# Side-chain swaps in a minibinder against a YegS/Rv2252/BmrU family lipid kinase

The target is a YegS/Rv2252/BmrU family lipid kinase from Rossellomorea aquimaris.

Target sequence: MKLAMLIVNPSSGKERGKDYSEHALETMSKMGYKTELRITEGEGDAMDFAREACERKFDFVAAMGGDGTINEAINGIAEQDHRPLFGLIPLGTVNDFARALNIPMKPEEAIDIFKHNHVQKTDVGKINGRYFINIVAVGALAEASFSTPVEQKSKLGPLAYIIEGMKKMKEKQPFELKVHSDHDWEGDALLMLVALTNSVGGMETIAPEAKVNDGKLHVFIIKDIALPHFLLLLPKILSGELAESEHVHYMKVTKLEASSSYKMTANVDGDEGDELPIIIENLKQHLDILVPLTE

Starting binder: SLDDAELAIMLYVDENGDQVIKQIPNPPMLRYLLGEYQDIIDADPDDPDNYESPETKRDAQQMFNELVAAAKATPPGGDTILILIKKK

Modelled complex:
Amino acid sequence: MKLAMLIVNPSSGKERGKDYSEHALETMSKMGYKTELRITEGEGDAMDFAREACERKFDFVAAMGGDGTINEAINGIAEQDHRPLFGLIPLGTVNDFARALNIPMKPEEAIDIFKHNHVQKTDVGKINGRYFINIVAVGALAEASFSTPVEQKSKLGPLAYIIEGMKKMKEKQPFELKVHSDHDWEGDALLMLVALTNSVGGMETIAPEAKVNDGKLHVFIIKDIALPHFLLLLPKILSGELAESEHVHYMKVTKLEASSSYKMTANVDGDEGDELPIIIENLKQHLDILVPLTE
Amino acid sequence: SLDDAELAIMLYVDENGDQVIKQIPNPPMLRYLLGEYQDIIDADPDDPDNYESPETKRDAQQMFNELVAAAKATPPGGDTILILIKKK
């Protein structure tokens, strides 16, 4: 018997969440799965449900929600002995991971791709024993980039995070950064970004060469520069040329250790993570995720 | 003083797919940025203490021009709008 679990965050897409859940369960049943529904009630539930599915050797797990729900589900699956096929149904505001996988933003369409059974082997990031799917950030701007209220729904949506970061630039706090990898680097920095995918904060231009399966950590270190020089980076972020700036050190590695003589706390997929030192590793092609047919 | 200034930059993609920056600096911050970019543009390439690369000078010239255009488009006493249009 093929087993499937649907994990649903009911806070996402409230008006149509029940219809999407019923459509997803019907689709999974037509694919030959015996289905189980799990509805999250709080932080950590999606992780616990996904881990249960791994322990019970489920064949398929689908998560319906935003990036947070997806992140929790993946934290339940990563490095488990049995890892099910994974499906995403995006209901969040930003949906960075779904965007990086070219999954349709319309939930009905995202559900409908499951029946094609087209699998993308996909990387997962590991940081000090936890897992991330999009980005790790260290520095003064890290909180602004990922802590902007999601209530901004207008044309300003993806870019609101940049605006919040700019408001905090007067309180610039450079830090001594040491990175140990295949390519060591040290110096004073304003920000370190470690990206797995090309979609960060709803923008697909920060790390345009990043692919969900390239086995790489895409590392951007913004050097200690004054406000006028920092503002010159904004057009480059929007044009996909951040890596080409002389004020940025860019490298692609599979694993790194980052440390500082200052007390620094990493931001991991938008949430507060561990203090430095941190060890970050790309778990190459660690998950099997259902994605649209190419073309 | 410029230390009391707030800088607000609003960046979005409009209905045509064009990236549009709406920036509302106060006049002291605008004067500060124009001065800084002019200094970068005018940096002596042979002065190692104040070197600015050709790339940085070009970027500064573009930003300077955009700030001046935004200031000219703003009525006296109004907010300054910075527009950086990048469609790729």

All structures and outcomes here are computed predictions, and none has been checked by experiment.

## The second helix, strands and loops

The first variant combines Glu55→Met and Lys88→Arg. Binder Glu55, in the second helix, forms a salt bridge with target Lys236 and lies near the like-charged target Glu246, while the terminal Lys88 has no steady contact. The modelled interface deteriorates sharply, and no reliable pose emerges. Losing an acidic group beside a target lysine is a plausible cause, although the swaps are not separated.

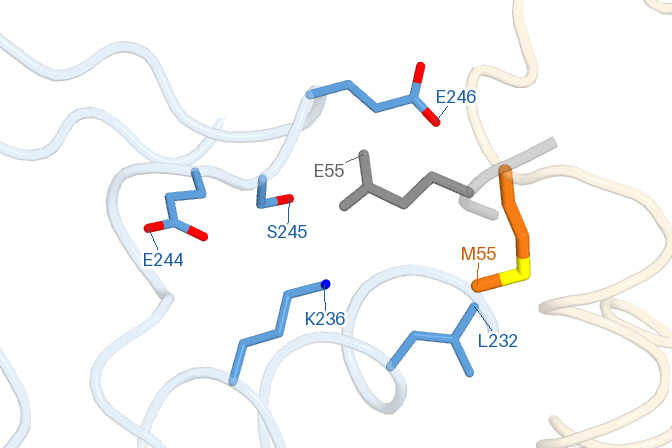
Glu55→Met laid onto the baseline pose near target Lys236 and Glu246, with the old side chain gray, the new one orange and target residues blue. Each close-up shows one of several predicted models, with close polar atoms joined by dashes; the description keeps to bonds found in a majority of the models.

Ala8→Glu, in the first strand, and Pro48→Glu, in a loop, replace binder residues that make no steady contact with the target. The modelled interface improves, and this variant becomes the baseline. Neither glutamate engages the target, so any effect appears indirect. Binder Leu11 moves from target Leu238 to Met203, binder Gln19 gains a hydrogen bond to the backbone of target Gly202, and binder Ile21 now packs against target Leu234.

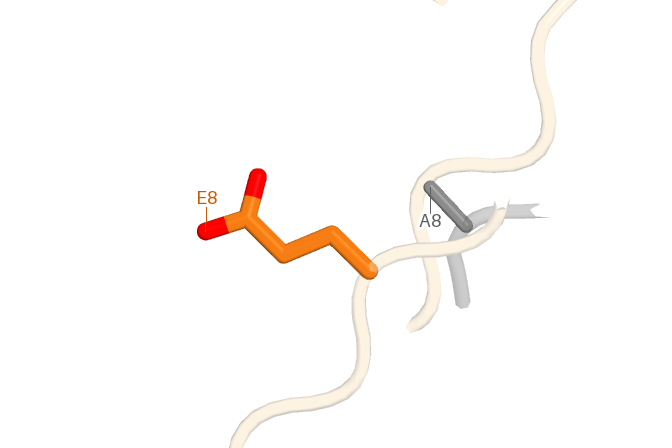
Ala8→Glu, with no target residue near enough to be drawn.

Leu11→Ile and Gln19→Ser alter the first and second strands. Both original residues rest on target Met203, and binder Gln19 also makes the hydrogen bond to target Gly202. Here the modelled interface deteriorates. Binder Ile11 only grazes target Leu156 and Ile163, Ser19 only grazes target Leu238, and the binder's Ile9 and Ile21 lose packing too. Changing both Met203 partners at once may loosen the strands' hold.

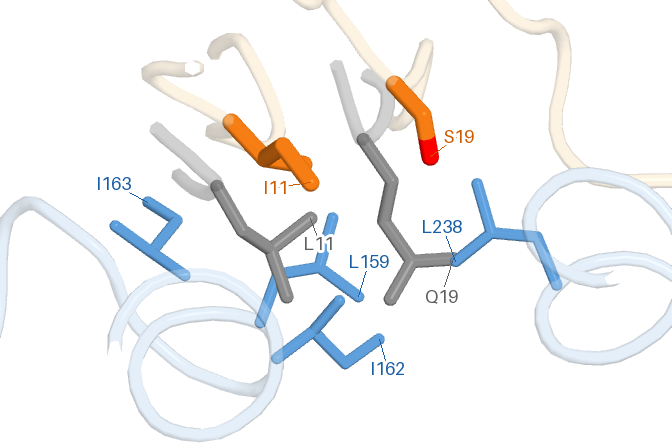
Leu11→Ile and Gln19→Ser, with the old binder laid onto the new pose, near target Leu159, Ile162, Ile163 and Leu238.

The next variant pairs Thr56→Glu with Leu84→Met. Binder Thr56, in the second helix, hydrogen-bonds to target Glu246 and His247, and Leu84, in the third strand, lies against target Pro235. A large deterioration of the modelled interface follows, leaving the binder without a dependable placement. Replacing a small hydroxyl side chain with a carboxylate beside target Glu246 probably introduces repulsion, though the methionine may also contribute.

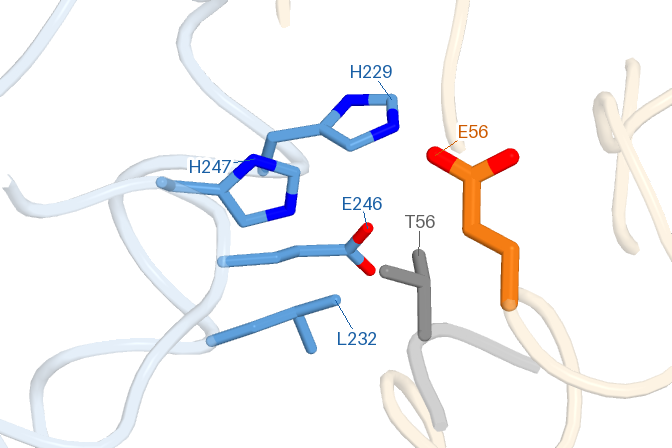
Thr56→Glu laid onto the baseline pose among target His229, Leu232, Glu246 and His247.

Glu55→Lys reverses the charge that pairs with target Lys236, and the accompanying Lys86→Phe replaces a third-strand residue lying against target Thr205 and Leu238. The modelled interface deteriorates severely, with no trustworthy pose. A lysine could suit target Glu246 but would repel target Lys236. Together with the methionine result, this suggests that binder position 55 prefers an acid, although neither variant changes it alone.

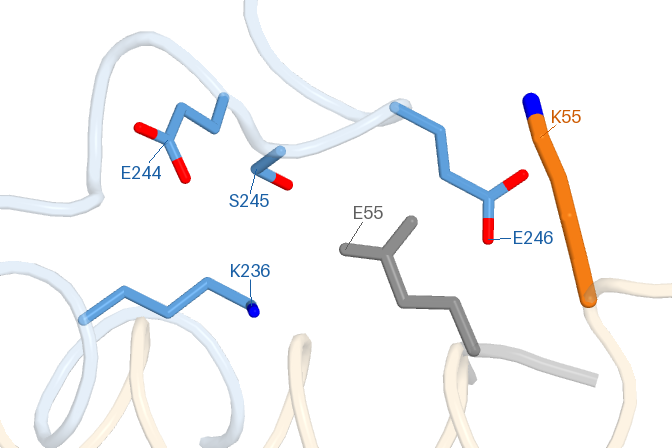
Glu55→Lys laid onto the baseline pose near target Lys236, Glu244 and Glu246.

## Helix packing and the strand surface

Leu33→Tyr and Leu84→Tyr replace a first-helix leucine that contacts target Pro228 and Leu231 and the strand leucine on target Pro235. This pair makes the modelled interface deteriorate. Binder Tyr33 keeps only target Leu231, and Tyr84 has no steady partner. The binder also loses Leu11 packing on target Met203, the Gln19 bond to target Gly202 and Met29 packing on target Leu227. Rigid, bulky rings may fit these sites less well than leucine.

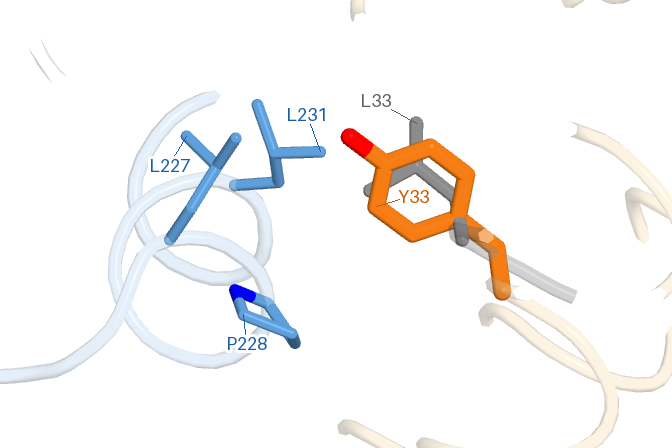
Leu33→Tyr beside target Leu227, Pro228 and Leu231.

Glu52→Asp shortens a binder loop residue that hydrogen-bonds to target His229, while Ala60→Lys enlarges a second-helix residue that just brushes target Leu232. The modelled interface deteriorates markedly, and the binder's position becomes uncertain. Aspartate may fall short of the histidine, or lysine may crowd a tight nonpolar site.

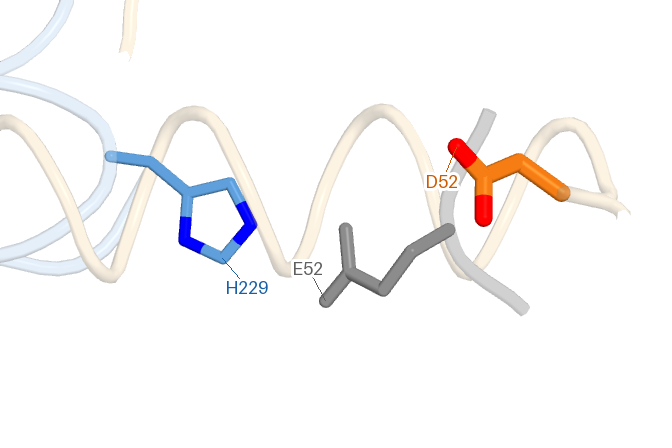
Glu52→Asp laid onto the baseline pose beside target His229.

Phe64→Tyr changes a second-helix residue with no steady target contact, and Ile85→Arg a third-strand residue in marginal contact with target Leu238. With these swaps the modelled interface improves, and both are carried forward in the new baseline. Binder Tyr64 still has no steady partner, and Arg85 remains marginal. Elsewhere, binder Leu11 gains target Ile163 and binder Gln23 gains target Leu234, while binder Ile9 leaves target Met166. The strands may be settling differently, but the new side chains' own contacts do not explain the gain.

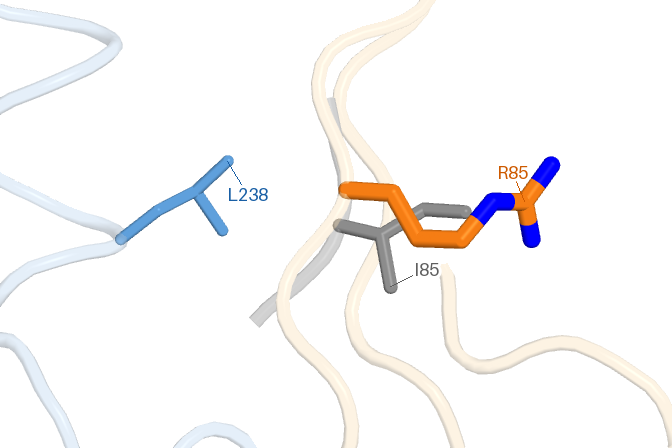
Ile85→Arg near target Leu238.

Ala5→Met, at a loop position without steady contact, accompanies Leu11→Ile, where the leucine now packs on target Ile163 and Met203. The modelled interface is essentially unchanged, so the baseline stays. Binder Ile11 keeps both partners, Met5 skims target Lys170, and binder Leu84 picks up target Leu234. In this background, either branched aliphatic side chain appears to serve at binder position 11.

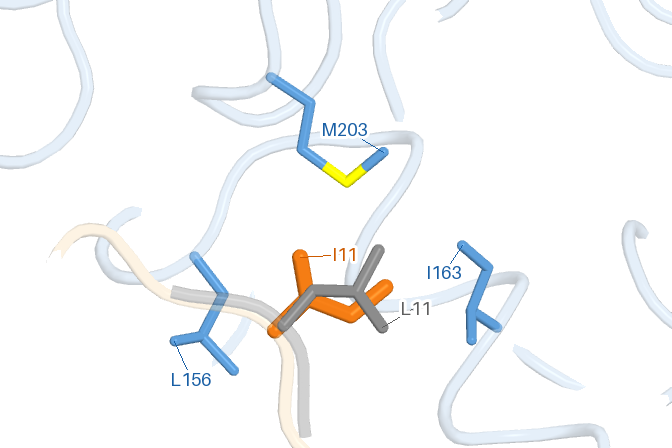
Leu11→Ile near target Leu156, Ile163 and Met203.

Ile21→Tyr and Asp59→Phe introduce aromatic rings into the second strand and second helix. Binder Ile21 sits against target Leu234 and Leu238, and Asp59 packs on target Leu232 while forming a salt bridge with target Lys236. The modelled interface deteriorates steeply, and no convincing pose remains. Phenylalanine cannot pair with the lysine, and either ring could overfill its site.

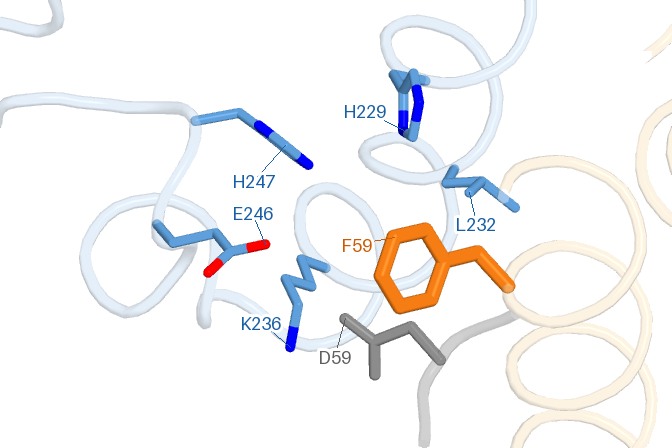
Asp59→Phe near target His229, Leu232, Lys236, Glu246 and His247.

Gln38→Arg replaces a first-helix residue without steady contact, and Glu52→Tyr replaces the hydrogen-bond partner of target His229. The result is a large deterioration of the modelled interface, with the binder in a different pose. Binder Arg38 finds no steady partner, and Tyr52 lies against target Leu227 instead. As with aspartate, the loss may reflect a need for glutamate's combination of reach and charge, though both variants include another swap.

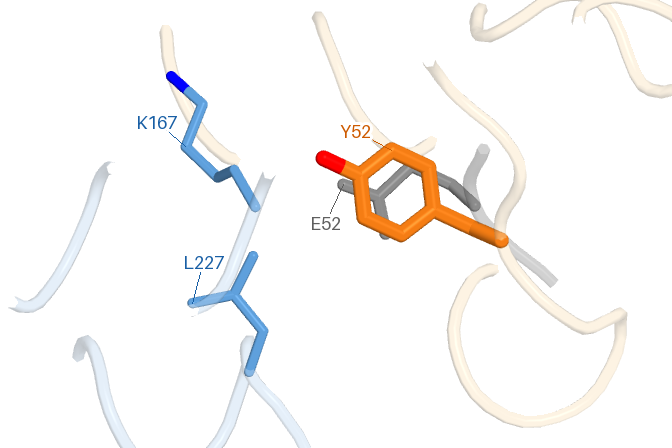
Glu52→Tyr, with the old binder laid onto the new pose, near target Lys167 and Leu227.

## Strand contacts and the flanking helices

Ile9→Tyr is combined with Gln19→Ile. Binder Ile9, in the first strand, packs on target Ile163 and Leu234, while Gln19 now rests on target Met203 and hydrogen-bonds to target Thr205. The modelled interface deteriorates and the pose shifts. Binder Tyr9 packs on target Lys167 and hydrogen-bonds to the backbone of target Met166 and Lys167, and Ile19 contacts target Met203, Leu234 and Leu238. Binder residues 11 to 13 gain contacts too, but binder Leu7 loses target Leu227 and Leu231, and binder Ile21 loses target Leu234. The new contacts apparently do not make up for the displaced hydrophobic packing.

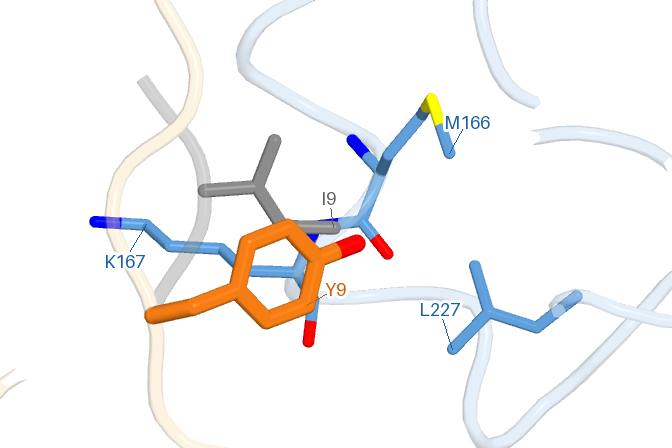
Ile9→Tyr, with the old binder laid onto the new pose, near target Met166, Lys167 and Leu227.

Gln19→Ser shortens the partner of target Met203 and Thr205, alongside Lys88→Arg at the binder's non-contacting terminus. Little changes in the modelled interface, and the baseline is retained. Binder Ser19 lightly touches target Gly202, Thr205 and Leu238, Arg88 has no steady contact, and binder Lys86 loses target Thr205. The glutamine's hydrogen bond therefore seems dispensable here, and the earlier loss with Leu11→Ile may reflect that combination or the older baseline. Tolerance of Arg88 also points toward Glu55→Met as the cause of the first variant's decline.

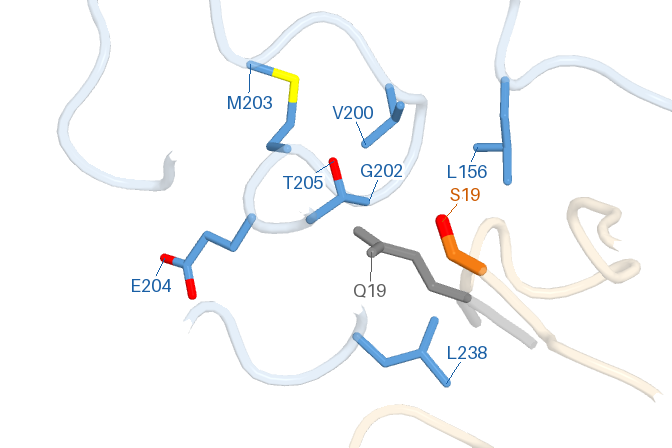
Gln19→Ser near target Gly202, Met203, Thr205 and Leu238.

Leu33→Tyr, at the contact with target Pro228 and Leu231, is now paired with Ala60→Ile, where alanine skims target Leu232. The modelled interface deteriorates drastically and yields no reliable pose. Both variants that enlarge binder Ala60, whether with a charged or a nonpolar side chain, lose the pose, which suggests limited room. Tyr33 also appears in an earlier decline and may share responsibility.

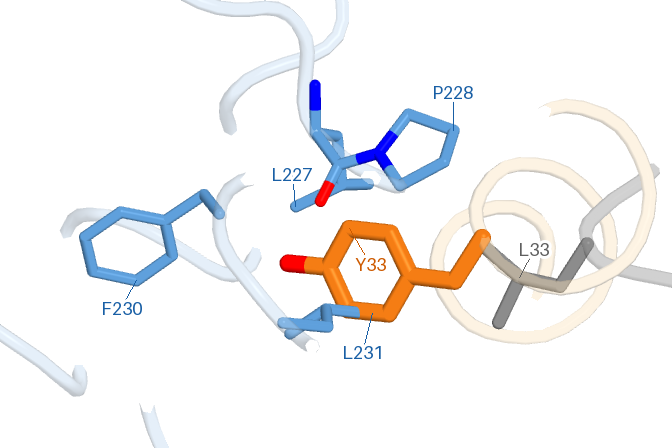
Leu33→Tyr laid onto the baseline pose near target Leu227, Pro228, Phe230 and Leu231.

Leu2→Lys changes a loop residue that grazes target Lys170, and Glu55→Asp shortens the salt-bridge partner of target Lys236. The modelled interface holds about level, leaving the baseline in place. Neither new side chain makes a steady contact, so this particular salt bridge appears unnecessary. Set against the methionine and lysine variants, the result suggests that negative charge at binder position 55 matters more than direct pairing.

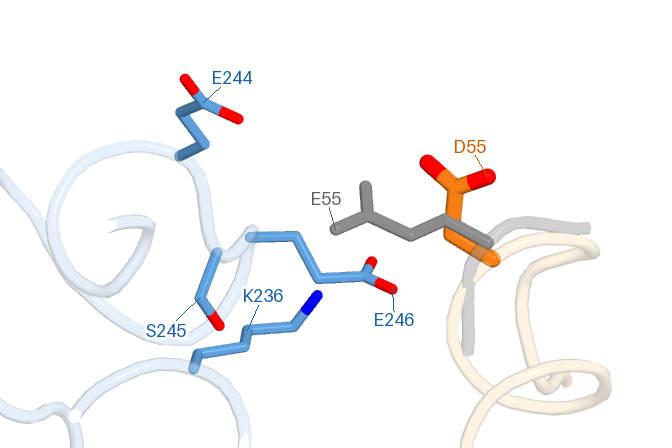
Glu55→Asp near target Lys236, Glu244 and Glu246.

Leu7→Arg and Met29→Ala affect the first strand and first helix. Both original residues pack on target Leu227, and binder Leu7 also reaches target Leu231. The modelled interface deteriorates, with a shift in pose. Binder Arg7 merely brushes target Lys167, and Ala29 has no steady contact. Binder Gln19 gains target Leu238, but the binder's Ile21, Gln23 and Leu33 lose target Leu238, Leu234 and Pro228, respectively. Removing nonpolar cover from target Leu227 probably unsettles the neighbouring packing.

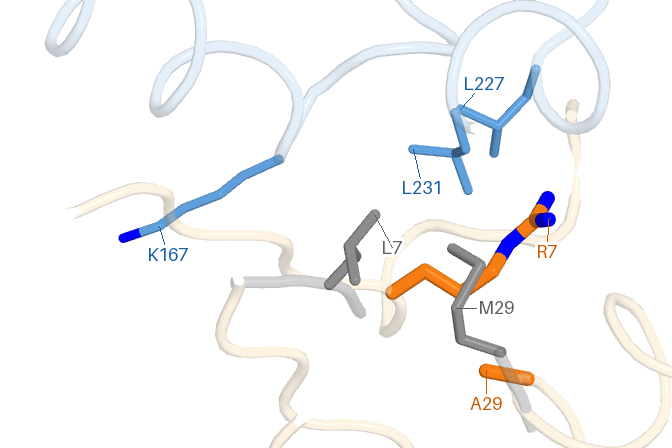
Leu7→Arg and Met29→Ala near target Lys167, Leu227 and Leu231.

## What the target wants from a binder

The best design carries Ala8→Glu, Pro48→Glu, Phe64→Tyr and Ile85→Arg. Its modelled interface is greatly improved over the start and is predicted with confidence, although none of these side chains makes a substantial target contact.

Final binder: SLDDAELEIMLYVDENGDQVIKQIPNPPMLRYLLGEYQDIIDADPDDEDNYESPETKRDAQQMYNELVAAAKATPPGGDTILILRKKK

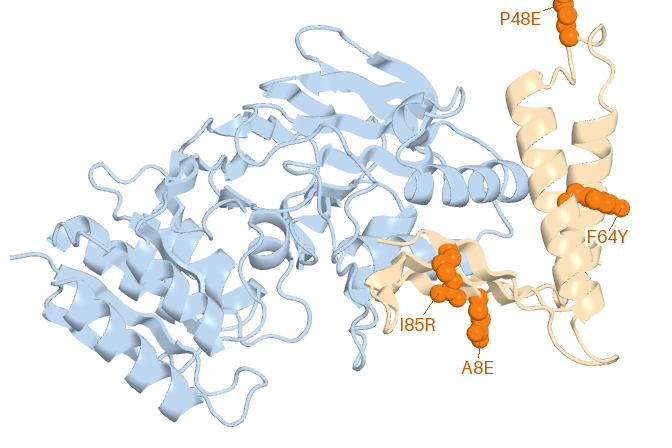
The final complex, with the target pale blue, the binder pale orange and side chains that differ from the start shown as orange spheres.

The predictions favor aliphatic side chains against the target's hydrophobic surface from Leu227 to Leu238, together with its Ile163 and Met203. The binder's Leu7, Ile9, Leu11, Ile21, Met29, Leu33, Met63 and Leu84 supply this packing, and isoleucine can also serve at position 11. Binder Tyr32 and Tyr37 rest on target Pro228, with Tyr37 hydrogen-bonding to its backbone, though neither is varied.

On the polar side, the predictions favor binder Glu52 for target His229, a small hydrogen-bonding residue such as Thr56 for target Glu246 and His247, and acids at binder positions 55 and 59 near target Lys236. Binder position 19 can accept glutamine or serine, and position 60 seems best kept small.

Because every swap comes paired with another, the cautions are inferences. The predictions weigh against aromatic rings at binder positions 9, 21, 33, 59 and 84, an acid at 56, loss of negative charge at 55, and removal of the nonpolar side chains covering target Leu227.